# Fitting a nanobody to alanine-rich helices

An alanine-rich helix gives a binder little to grip. Its methyl groups form a low, greasy surface, and any charged neighbors are costly to strip of water unless they receive a partner in return. This was the problem posed by a site on bacterial 6-carboxy-5,6,7,8-tetrahydropterin synthase, where alanines lay among arginines, a glutamate and short stretches of loop.

Target sequence: MYAVAVEREFIARHALGGDAPAAEQAPHAHAYRVECRVSGPRLDGQGYLVDLDRLAAALEAAIAGLRDRLLNELAEFRGVNPSLEHLARVVCARVRASGTVPEGCRLAVTAWESRQAWASFAEDG

Starting nanobody: DVQLQESGGGLVQAGGSLRLSCAASGSISDFNFVGWWRQAPGKEREFVARILLGTSIFLADSVKGRFTISIDSAENTLALQMNRLKPEDTAVYYCFALEGSLYWGQGTQVTVSS

Folding the sequences together gives this model.
Amino acid sequence: MYAVAVEREFIARHALGGDAPAAEQAPHAHAYRVECRVSGPRLDGQGYLVDLDRLAAALEAAIAGLRDRLLNELAEFRGVNPSLEHLARVVCARVRASGTVPEGCRLAVTAWESRQAWASFAEDG
Amino acid sequence: DVQLQESGGGLVQAGGSLRLSCAASGSISDFNFVGWWRQAPGKEREFVARILLGTSIFLADSVKGRFTISIDSAENTLALQMNRLKPEDTAVYYCFALEGSLYWGQGTQVTVSS
Repeated sequence: MYAVAVEREFIARHALGGDAPAAEQAPHAHAYRVECRVSGPRLDGQGYLVDLDRLAAALEAAIAGLRDRLLNELAEFRGVNPSLEHLARVVCARVRASGTVPEGCRLAVTAWESRQAWASFAEDG
Repeated sequence: DVQLQESGGGLVQAGGSLRLSCAASGSISDFNFVGWWRQAPGKEREFVARILLGTSIFLADSVKGRFTISIDSAENTLALQMNRLKPEDTAVYYCFALEGSLYWGQGTQVTVSS
């Protein structure tokens, strides 16, 4: 299995619902890091798994609408807590929609809101 | 929220052409990306084509040379010109757009008869 990844960082805001402490229920900012990883068994005729410039552009497009936004207000987060797990899923779906990931490749998005804690969402190709 | 509505689907003979349109409720040329996916009966969704940041076009290998994707700024629509259609192109075609969030249309049926 070959794998390649691109990463981006961004700031966005969220408010947590349910059992969260009162301070977390008000909108507040987080610095997020996201890794977009593509893996698969075959390279193209040029020896690439996926065009990394195209993958980076797709990731940038996926997060551009998240920057400085309140995640709770975005359509993809309507009706769900904007948890790190849901953020990973939303970014994964946006990158997948771009068509950049070849058929037969796995796409995995990992998101961090701190140095130690992450969540991931993956789709097989 | 962005609303997307596809039109232009229908029944066509193999070798024929169709032009799909997707009307959007925002300025489509300003969207992060717009494009088309399709789903044949009993199959997974399949990427067809997209435009990234209004200028960067990418097409699936299966449609290269036959399909053209474009934005009509005057009509505020995304178009998919489909030429030399094959029975394998039979599917529901979905428009999608990324503008703040990812939005999908309801789909339009394309049927290519042999």

Every structure and outcome here was computed, and none was confirmed by experiment. Residues are numbered sequentially along each chain, without an antibody numbering scheme. Each trial was built on and compared with the reference, meaning the best design up to that point. Substitutions always belong to the nanobody, whose binding loops are CDR1, CDR2 and CDR3.

## CDR2, CDR3 and the surface between them

The first trial combined phenylalanine 58 to aspartate with leucine 102 to histidine, and was predicted to underperform the starting design by a wide margin. Phe58 had rested against the target's Arg54 and Gly99. Leu102 had lain on the target's Arg94 and Ala97, with a backbone hydrogen bond to Glu76. Both replacements were more polar, but the variant could not be placed reliably, and neither could be singled out.

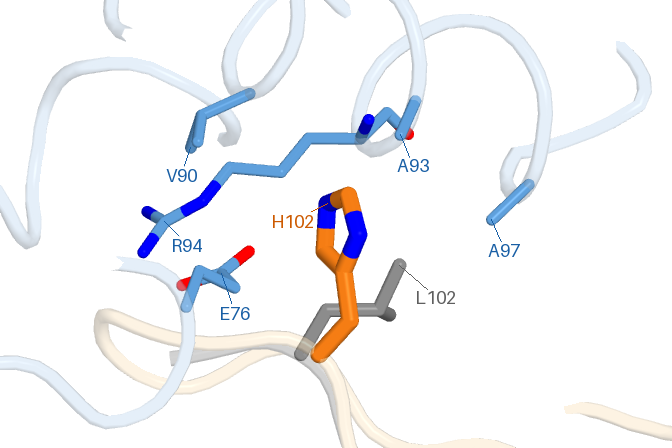
Leucine 102 to histidine, overlaid on the earlier pose near Glu76, Arg94 and Ala97, with the old side chain gray, the new one orange and target residues blue. In every panel, a dashed line is a polar contact in that particular model; some don't hold up in repeat predictions, and the text doesn't count them.

The glycine 100 to tyrosine variant showed essentially unchanged predicted binding. The backbone hydrogen bond to the target's Arg94 survived, and the new ring reached its Gly65 and Arg69, while the binder's Phe33 traded contact with Ala97 for Ala58. Position 100 apparently had room to spare, but filling it was not enough. The reference kept its glycine.

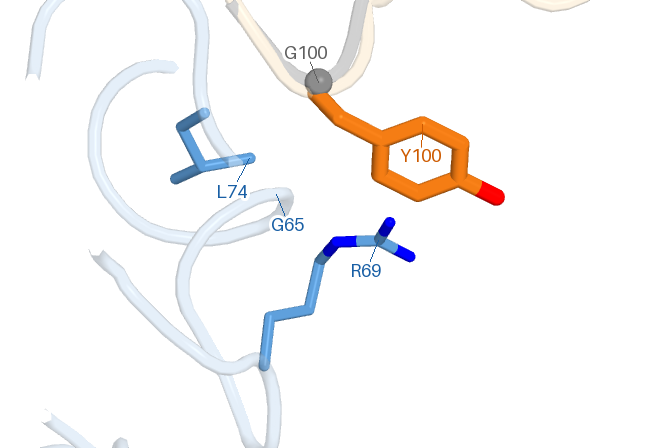
Glycine 100 to tyrosine, beside the target's Gly65, Arg69 and Leu74.

Introducing phenylalanine 96 to leucine sharply decreased predicted affinity. Phe96 had covered the target's Ala97, and without it no dependable pose emerged. An alanine cannot reach toward its partner, so a smaller, branched side chain may have left a gap that the flat ring had filled.

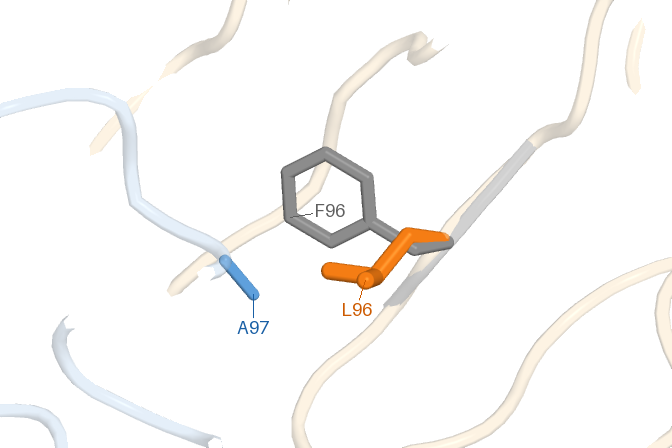
Phenylalanine 96 to leucine, overlaid on the earlier pose by the target's Ala97.

With leucine 102 to isoleucine, the modeled interaction was severely undermined. The variant had no trustworthy placement, although isoleucine matches leucine in size and greasiness. It branches closer to the backbone, which could have spoiled the fit against the target's Arg94 and Ala97 or strained the backbone hydrogen bond to Glu76. Shape seemed to matter as well as hydrophobicity.

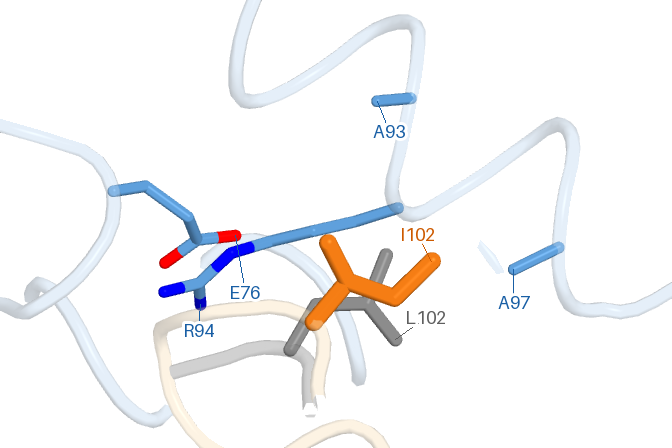
Leucine 102 to isoleucine, overlaid on the earlier pose among the target's Glu76, Ala93, Arg94 and Ala97.

Arginine 50 to lysine, together with phenylalanine 58 to leucine, fell far below the reference in the predictions. Arg50 had touched the target's Ser98 and hydrogen-bonded to its backbone, despite the like charge of Arg54 nearby. Lysine keeps that charge but lacks arginine's reach and flat array of hydrogen-bond donors. Since the ring at 58 was also gone and the pose was uncertain, this explanation remained tentative.

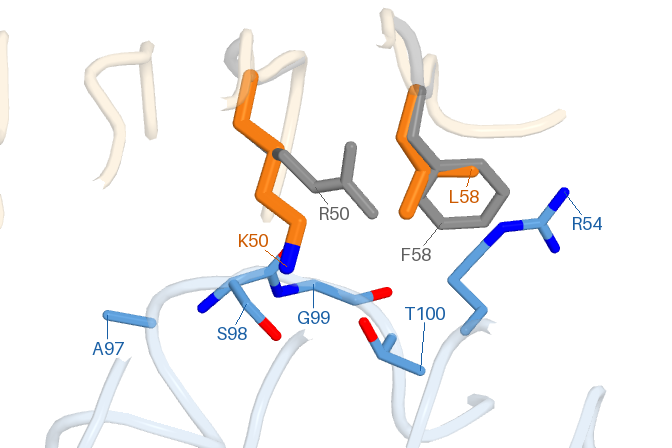
Arginine 50 to lysine and phenylalanine 58 to leucine, overlaid on the earlier pose near the target's Arg54, Ser98 and Gly99.

## CDR1 and CDR3 against the helices

The phenylalanine 33 to isoleucine variant showed better predicted binding and became the reference. Phe33 had touched the target's Ala61, Ala97 and Ser98. Ile33 kept Ala61 and Ser98 but gave up Ala97, and the binder's Arg50 eased away from the side of Ser98. These losses did not explain the gain, though a compact side chain may have sat more comfortably between the helices.

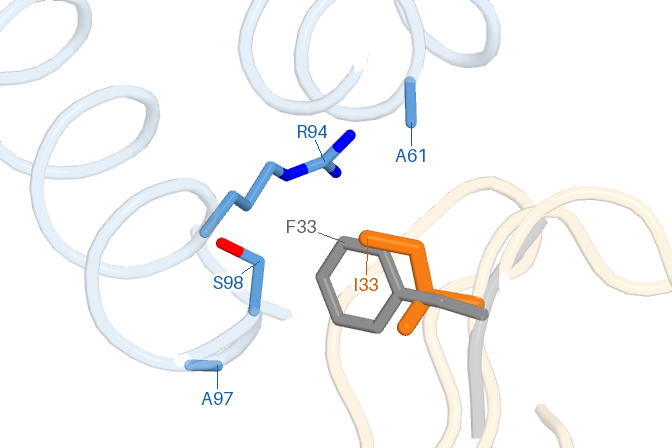
Phenylalanine 33 to isoleucine, with the target's Ala61, Ala97 and Ser98.

Introducing glycine 100 to aspartate increased predicted affinity, and this substitution was also carried forward. Asp100 retained the backbone hydrogen bond to the target's Arg94, touched Leu74 and formed a salt bridge with Arg69. Elsewhere, the binder's Asn32 met Ala61, Arg50 settled back against Ser98, and Ser101 nestled against Glu76. Tyrosine had reached Arg69 without benefit, so the charge pairing was the likely advantage.

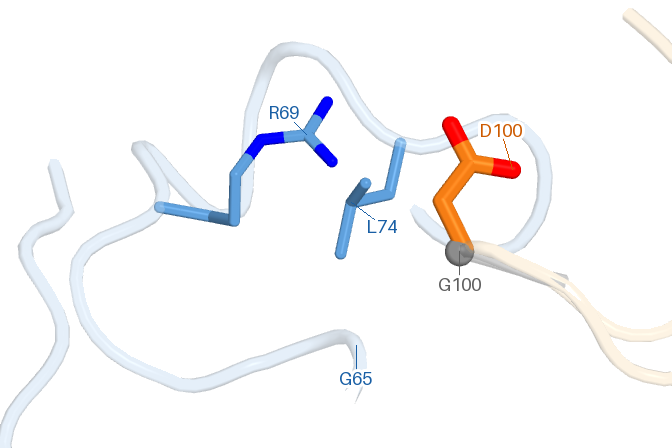
Glycine 100 to aspartate, facing the target's Arg69 and Leu74.

Leucine 98 to glutamine badly weakened the modeled interaction. Leu98 had leaned on the target's Arg94, and its replacement left no credible pose. The stem of an arginine is hydrocarbon and can serve as a nonpolar surface, so glutamine may have buried a polar amide where it found no partner.

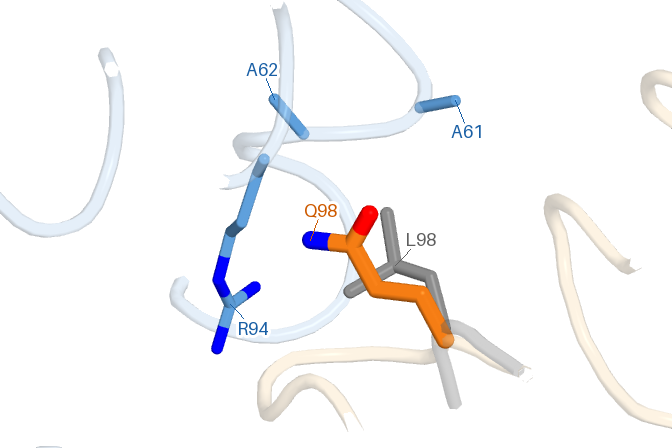
Leucine 98 to glutamine, overlaid on the earlier pose near the target's Ala61, Ala62 and Arg94.

Leucine 102 to tyrosine was predicted to underperform the reference heavily. In that reference, Leu102 fitted against the target's Ala93, Arg94 and Ala97, whereas the variant could not be positioned with any certainty. A large ring probably crowded the helix, and together with the isoleucine result this suggested a narrowly shaped space.

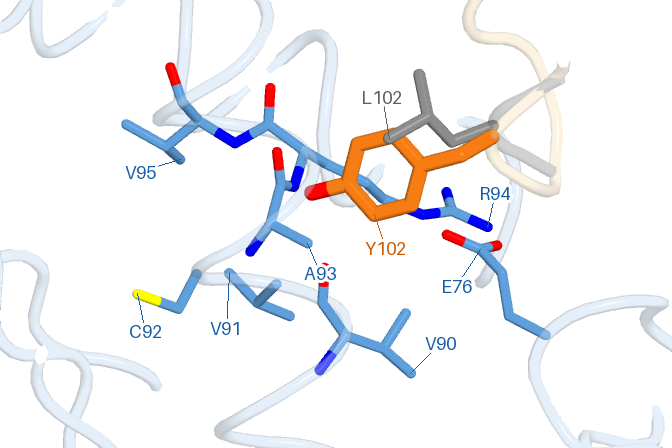
Leucine 102 to tyrosine, overlaid on the earlier pose beside the target's Glu76, Ala93 and Arg94.

## CDR2 and the region around Arg54

The leucine 52 to arginine variant showed much poorer predicted binding. Leu52 had made a simple nonpolar contact with the target's Ala57, and no convincing complex formed in its absence. Alanine offers nothing to compensate a buried charge, and the target's Arg54, a helical turn away, may have added repulsion.

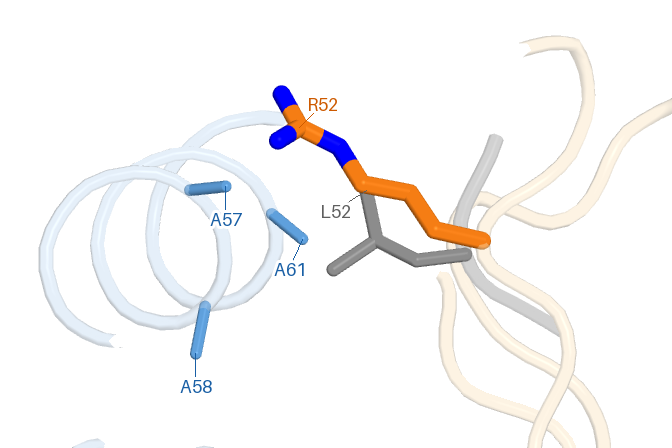
Leucine 52 to arginine, overlaid on the earlier pose by the target's Ala57, Ala58 and Ala61.

Introducing serine 56 to aspartate along with phenylalanine 58 to leucine increased predicted affinity, and both entered the reference. Ser56 had made no consistent contact, but Asp56 formed a salt bridge with the target's Arg54. Leu58 only grazed the area that Phe58 had covered. The binder also gained hydrogen bonds from Arg50 to Thr100 and from the Ile57 backbone to Arg54.

The salt bridge was an attractive explanation, although the smaller leucine could have helped the loop settle. Because Leu58 was acceptable here, suspicion for the earlier Lys50 and Leu58 result shifted toward the lysine.

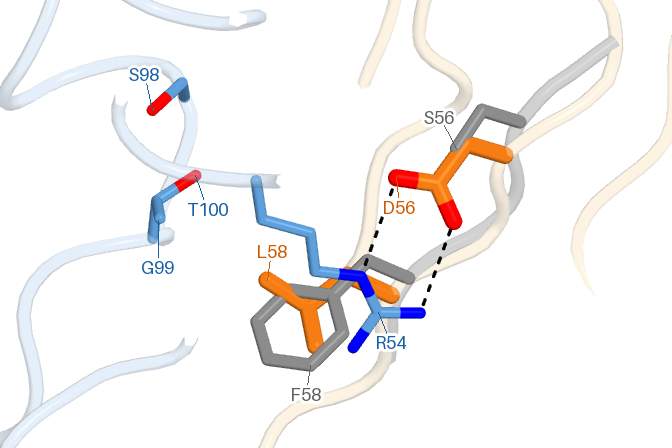
Serine 56 to aspartate and phenylalanine 58 to leucine, near the target's Arg54, Ser98, Gly99 and Thr100.

With leucine 58 to glutamate and aspartate 100 to glycine, the modeled interaction was greatly undermined. Glu58 made its own salt bridge with the target's Arg54, but Gly100 surrendered the one with Arg69 and the contact with Leu74. The binder's Asn32 also left Ala61, and Ile57 lost its hydrogen bond to Arg54. Undoing a helpful substitution probably contributed, and another acid at Arg54 did not make up for it.

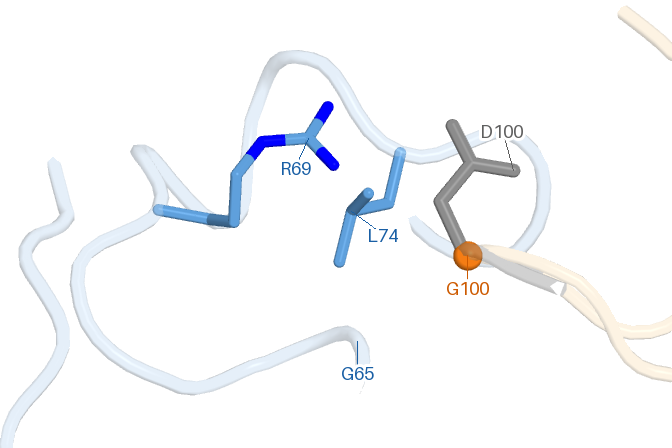
Aspartate 100 to glycine, with the target's Gly65, Arg69 and Leu74.

## The contacts flanking Ala97 and Ser98

Leucine 102 to aspartate ranked far below the reference in predicted binding. Asp102 kept the backbone hydrogen bond to the target's Glu76, but brought a negative charge close to that glutamate and lost the contacts with Arg94 and Ala97. The binder's Trp37, Arg50 and Leu98 also shed contacts, while Leu52 picked up Ala61. Repulsion and lost nonpolar surface plausibly acted together, and the backbone bond alone could not compensate.

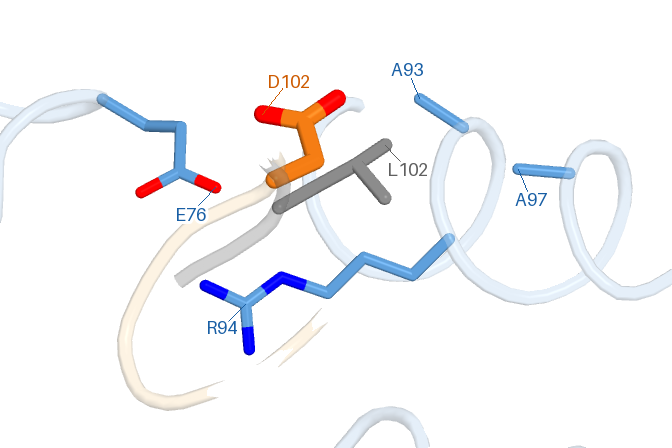
Leucine 102 to aspartate, among the target's Glu76, Ala93, Arg94 and Ala97.

The arginine 50 to isoleucine variant showed far poorer predicted binding. Ile50 still touched the target's Ser98, and the binder's Leu58 gained contact with Thr100, but the hydrogen bonds to the Ser98 backbone and Thr100 disappeared. Those bonds seemed to be worth more than relief from the like charge of the target's Arg54.

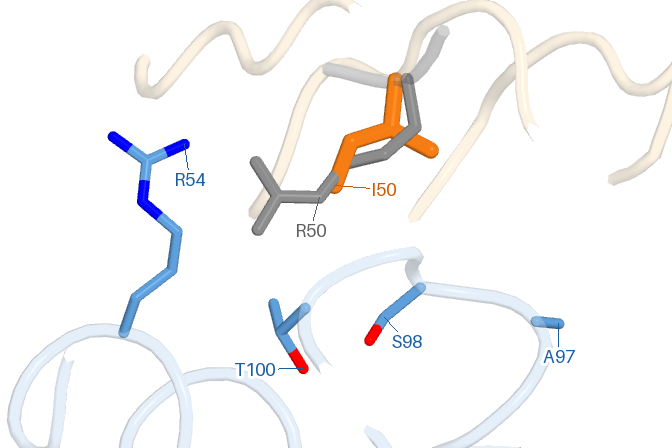
Arginine 50 to isoleucine, near the target's Arg54, Ser98 and Thr100.

Introducing leucine 98 to tyrosine with leucine 102 to glutamate steeply decreased predicted affinity. The two leucines had covered the target's Ala61, Arg94 and Ala97, and the variant yielded no reliable arrangement. Tyrosine may have been too bulky, and glutamate risked repulsion from the target's Glu76. Either could have been responsible.

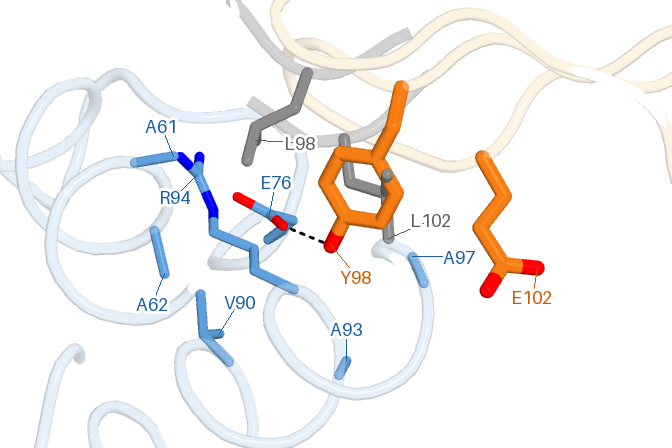
Leucine 98 to tyrosine and leucine 102 to glutamate, overlaid on the earlier pose near the target's Ala61, Glu76, Arg94 and Ala97.

## Across the three loops

Asparagine 32 to phenylalanine left the modeled interaction largely undisturbed. The ring kept the contact with the target's Ala61 and extended to Ala64. As with tyrosine at 100, extra contact brought no clear benefit, perhaps because this position lay at the exposed rim. Asn32 stayed in the reference.

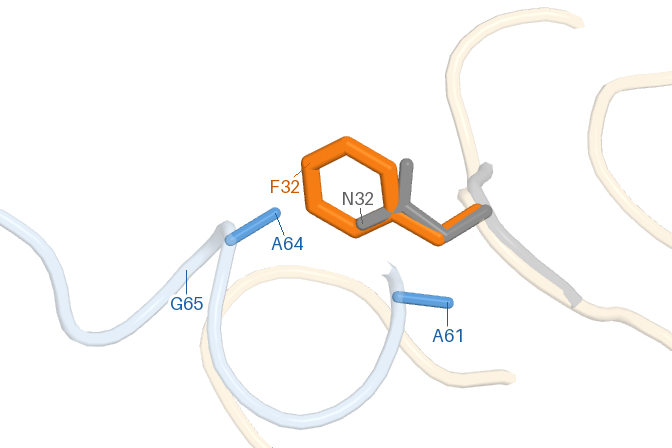
Asparagine 32 to phenylalanine, along the target's Ala61, Ala64 and Gly65.

Leucine 52 to methionine plus aspartate 100 to glutamate was predicted to roughly match the reference, and was not adopted. Met52 remained on the target's Ala57 and added Ala58. Glu100 still touched Arg69 and Leu74 and kept the backbone bond to Arg94, but no longer formed the salt bridge. A gain at one position may have offset a loss at the other, or the salt bridge may have mattered less than it first appeared.

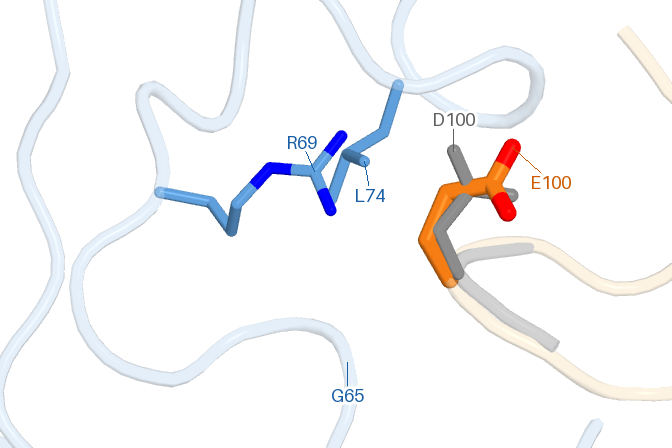
Aspartate 100 to glutamate, beside the target's Arg69 and Leu74.

The variant carrying isoleucine 33 to leucine and phenylalanine 96 to tryptophan showed poorer predicted binding. Leu33 touched the target's Ala61 and Ser98 just as isoleucine had, while Trp96 kept Ala97 and added Ser98. The contacts did not account for the decline, although a larger ring beside a reshaped neighbor could have caused crowding.

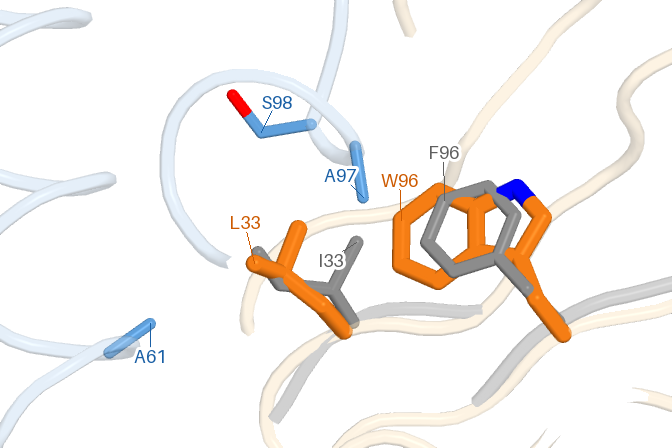
Isoleucine 33 to leucine and phenylalanine 96 to tryptophan, against the target's Ala61, Ala97 and Ser98.

Introducing arginine 50 to leucine with aspartate 56 to tryptophan greatly decreased predicted affinity. Leu50 touched the target's Ser98 without arginine's hydrogen bonds, and Trp56 lay against Arg54 and Ala57 without the salt bridge. The binder's Leu53 gained contacts with Ala57 and Ala61, but Trp37, Phe47 and Ile57 lost interactions. The blame could not be divided, yet added nonpolar surface seemed a poor trade for directed polar bonds.

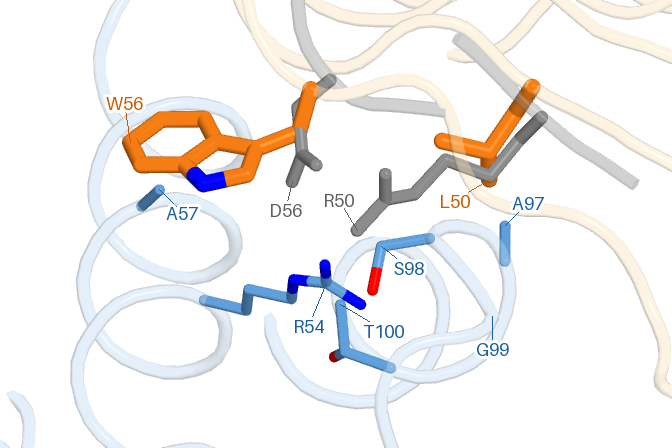
Arginine 50 to leucine and aspartate 56 to tryptophan, near the target's Arg54, Ala57 and Ser98.

## What this target wants from a binder

The best design carried phenylalanine 33 to isoleucine, serine 56 to aspartate, phenylalanine 58 to leucine and glycine 100 to aspartate. It was predicted to bind far better than the starting nanobody, with a confidently modeled interface.

Final nanobody: DVQLQESGGGLVQAGGSLRLSCAASGSISDFNIVGWWRQAPGKEREFVARILLGTDILLADSVKGRFTISIDSAENTLALQMNRLKPEDTAVYYCFALEDSLYWGQGTQVTVSS

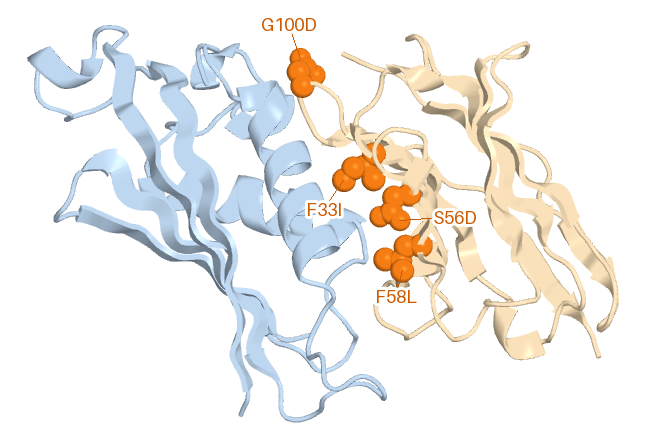
The final complex, with the target pale blue, the binder pale orange and the side chains that differ from the start as orange spheres.

The predictions favor a closely fitted nonpolar center over the target's Ala61, Arg94 and Ala97: compact isoleucine at binder position 33, phenylalanine at 96, and leucines at 98 and 102. Position 102 looked especially strict, rejecting even isoleucine. Position 52 suits a nonpolar side chain against Ala57. The binder's framework residues Trp37 and Phe47 covered the target's stretch from Arg96 to Gly99, and Asp1 paired with Arg78, though none of these was varied.

Around that center, the predictions favor specific polar partners: arginine at binder position 50 to hydrogen-bond with the target's Ser98 and Thr100, aspartate at 100 facing Arg69, and aspartate at 56 facing Arg54, the last supported only in combination with Leu58. They argue against polar or charged side chains on the nonpolar patches, an acid beside the target's Glu76, and trading hydrogen bonds for hydrophobic bulk. Aromatic rings at binder positions 32 and 100 were tolerated, but offered no predicted advantage.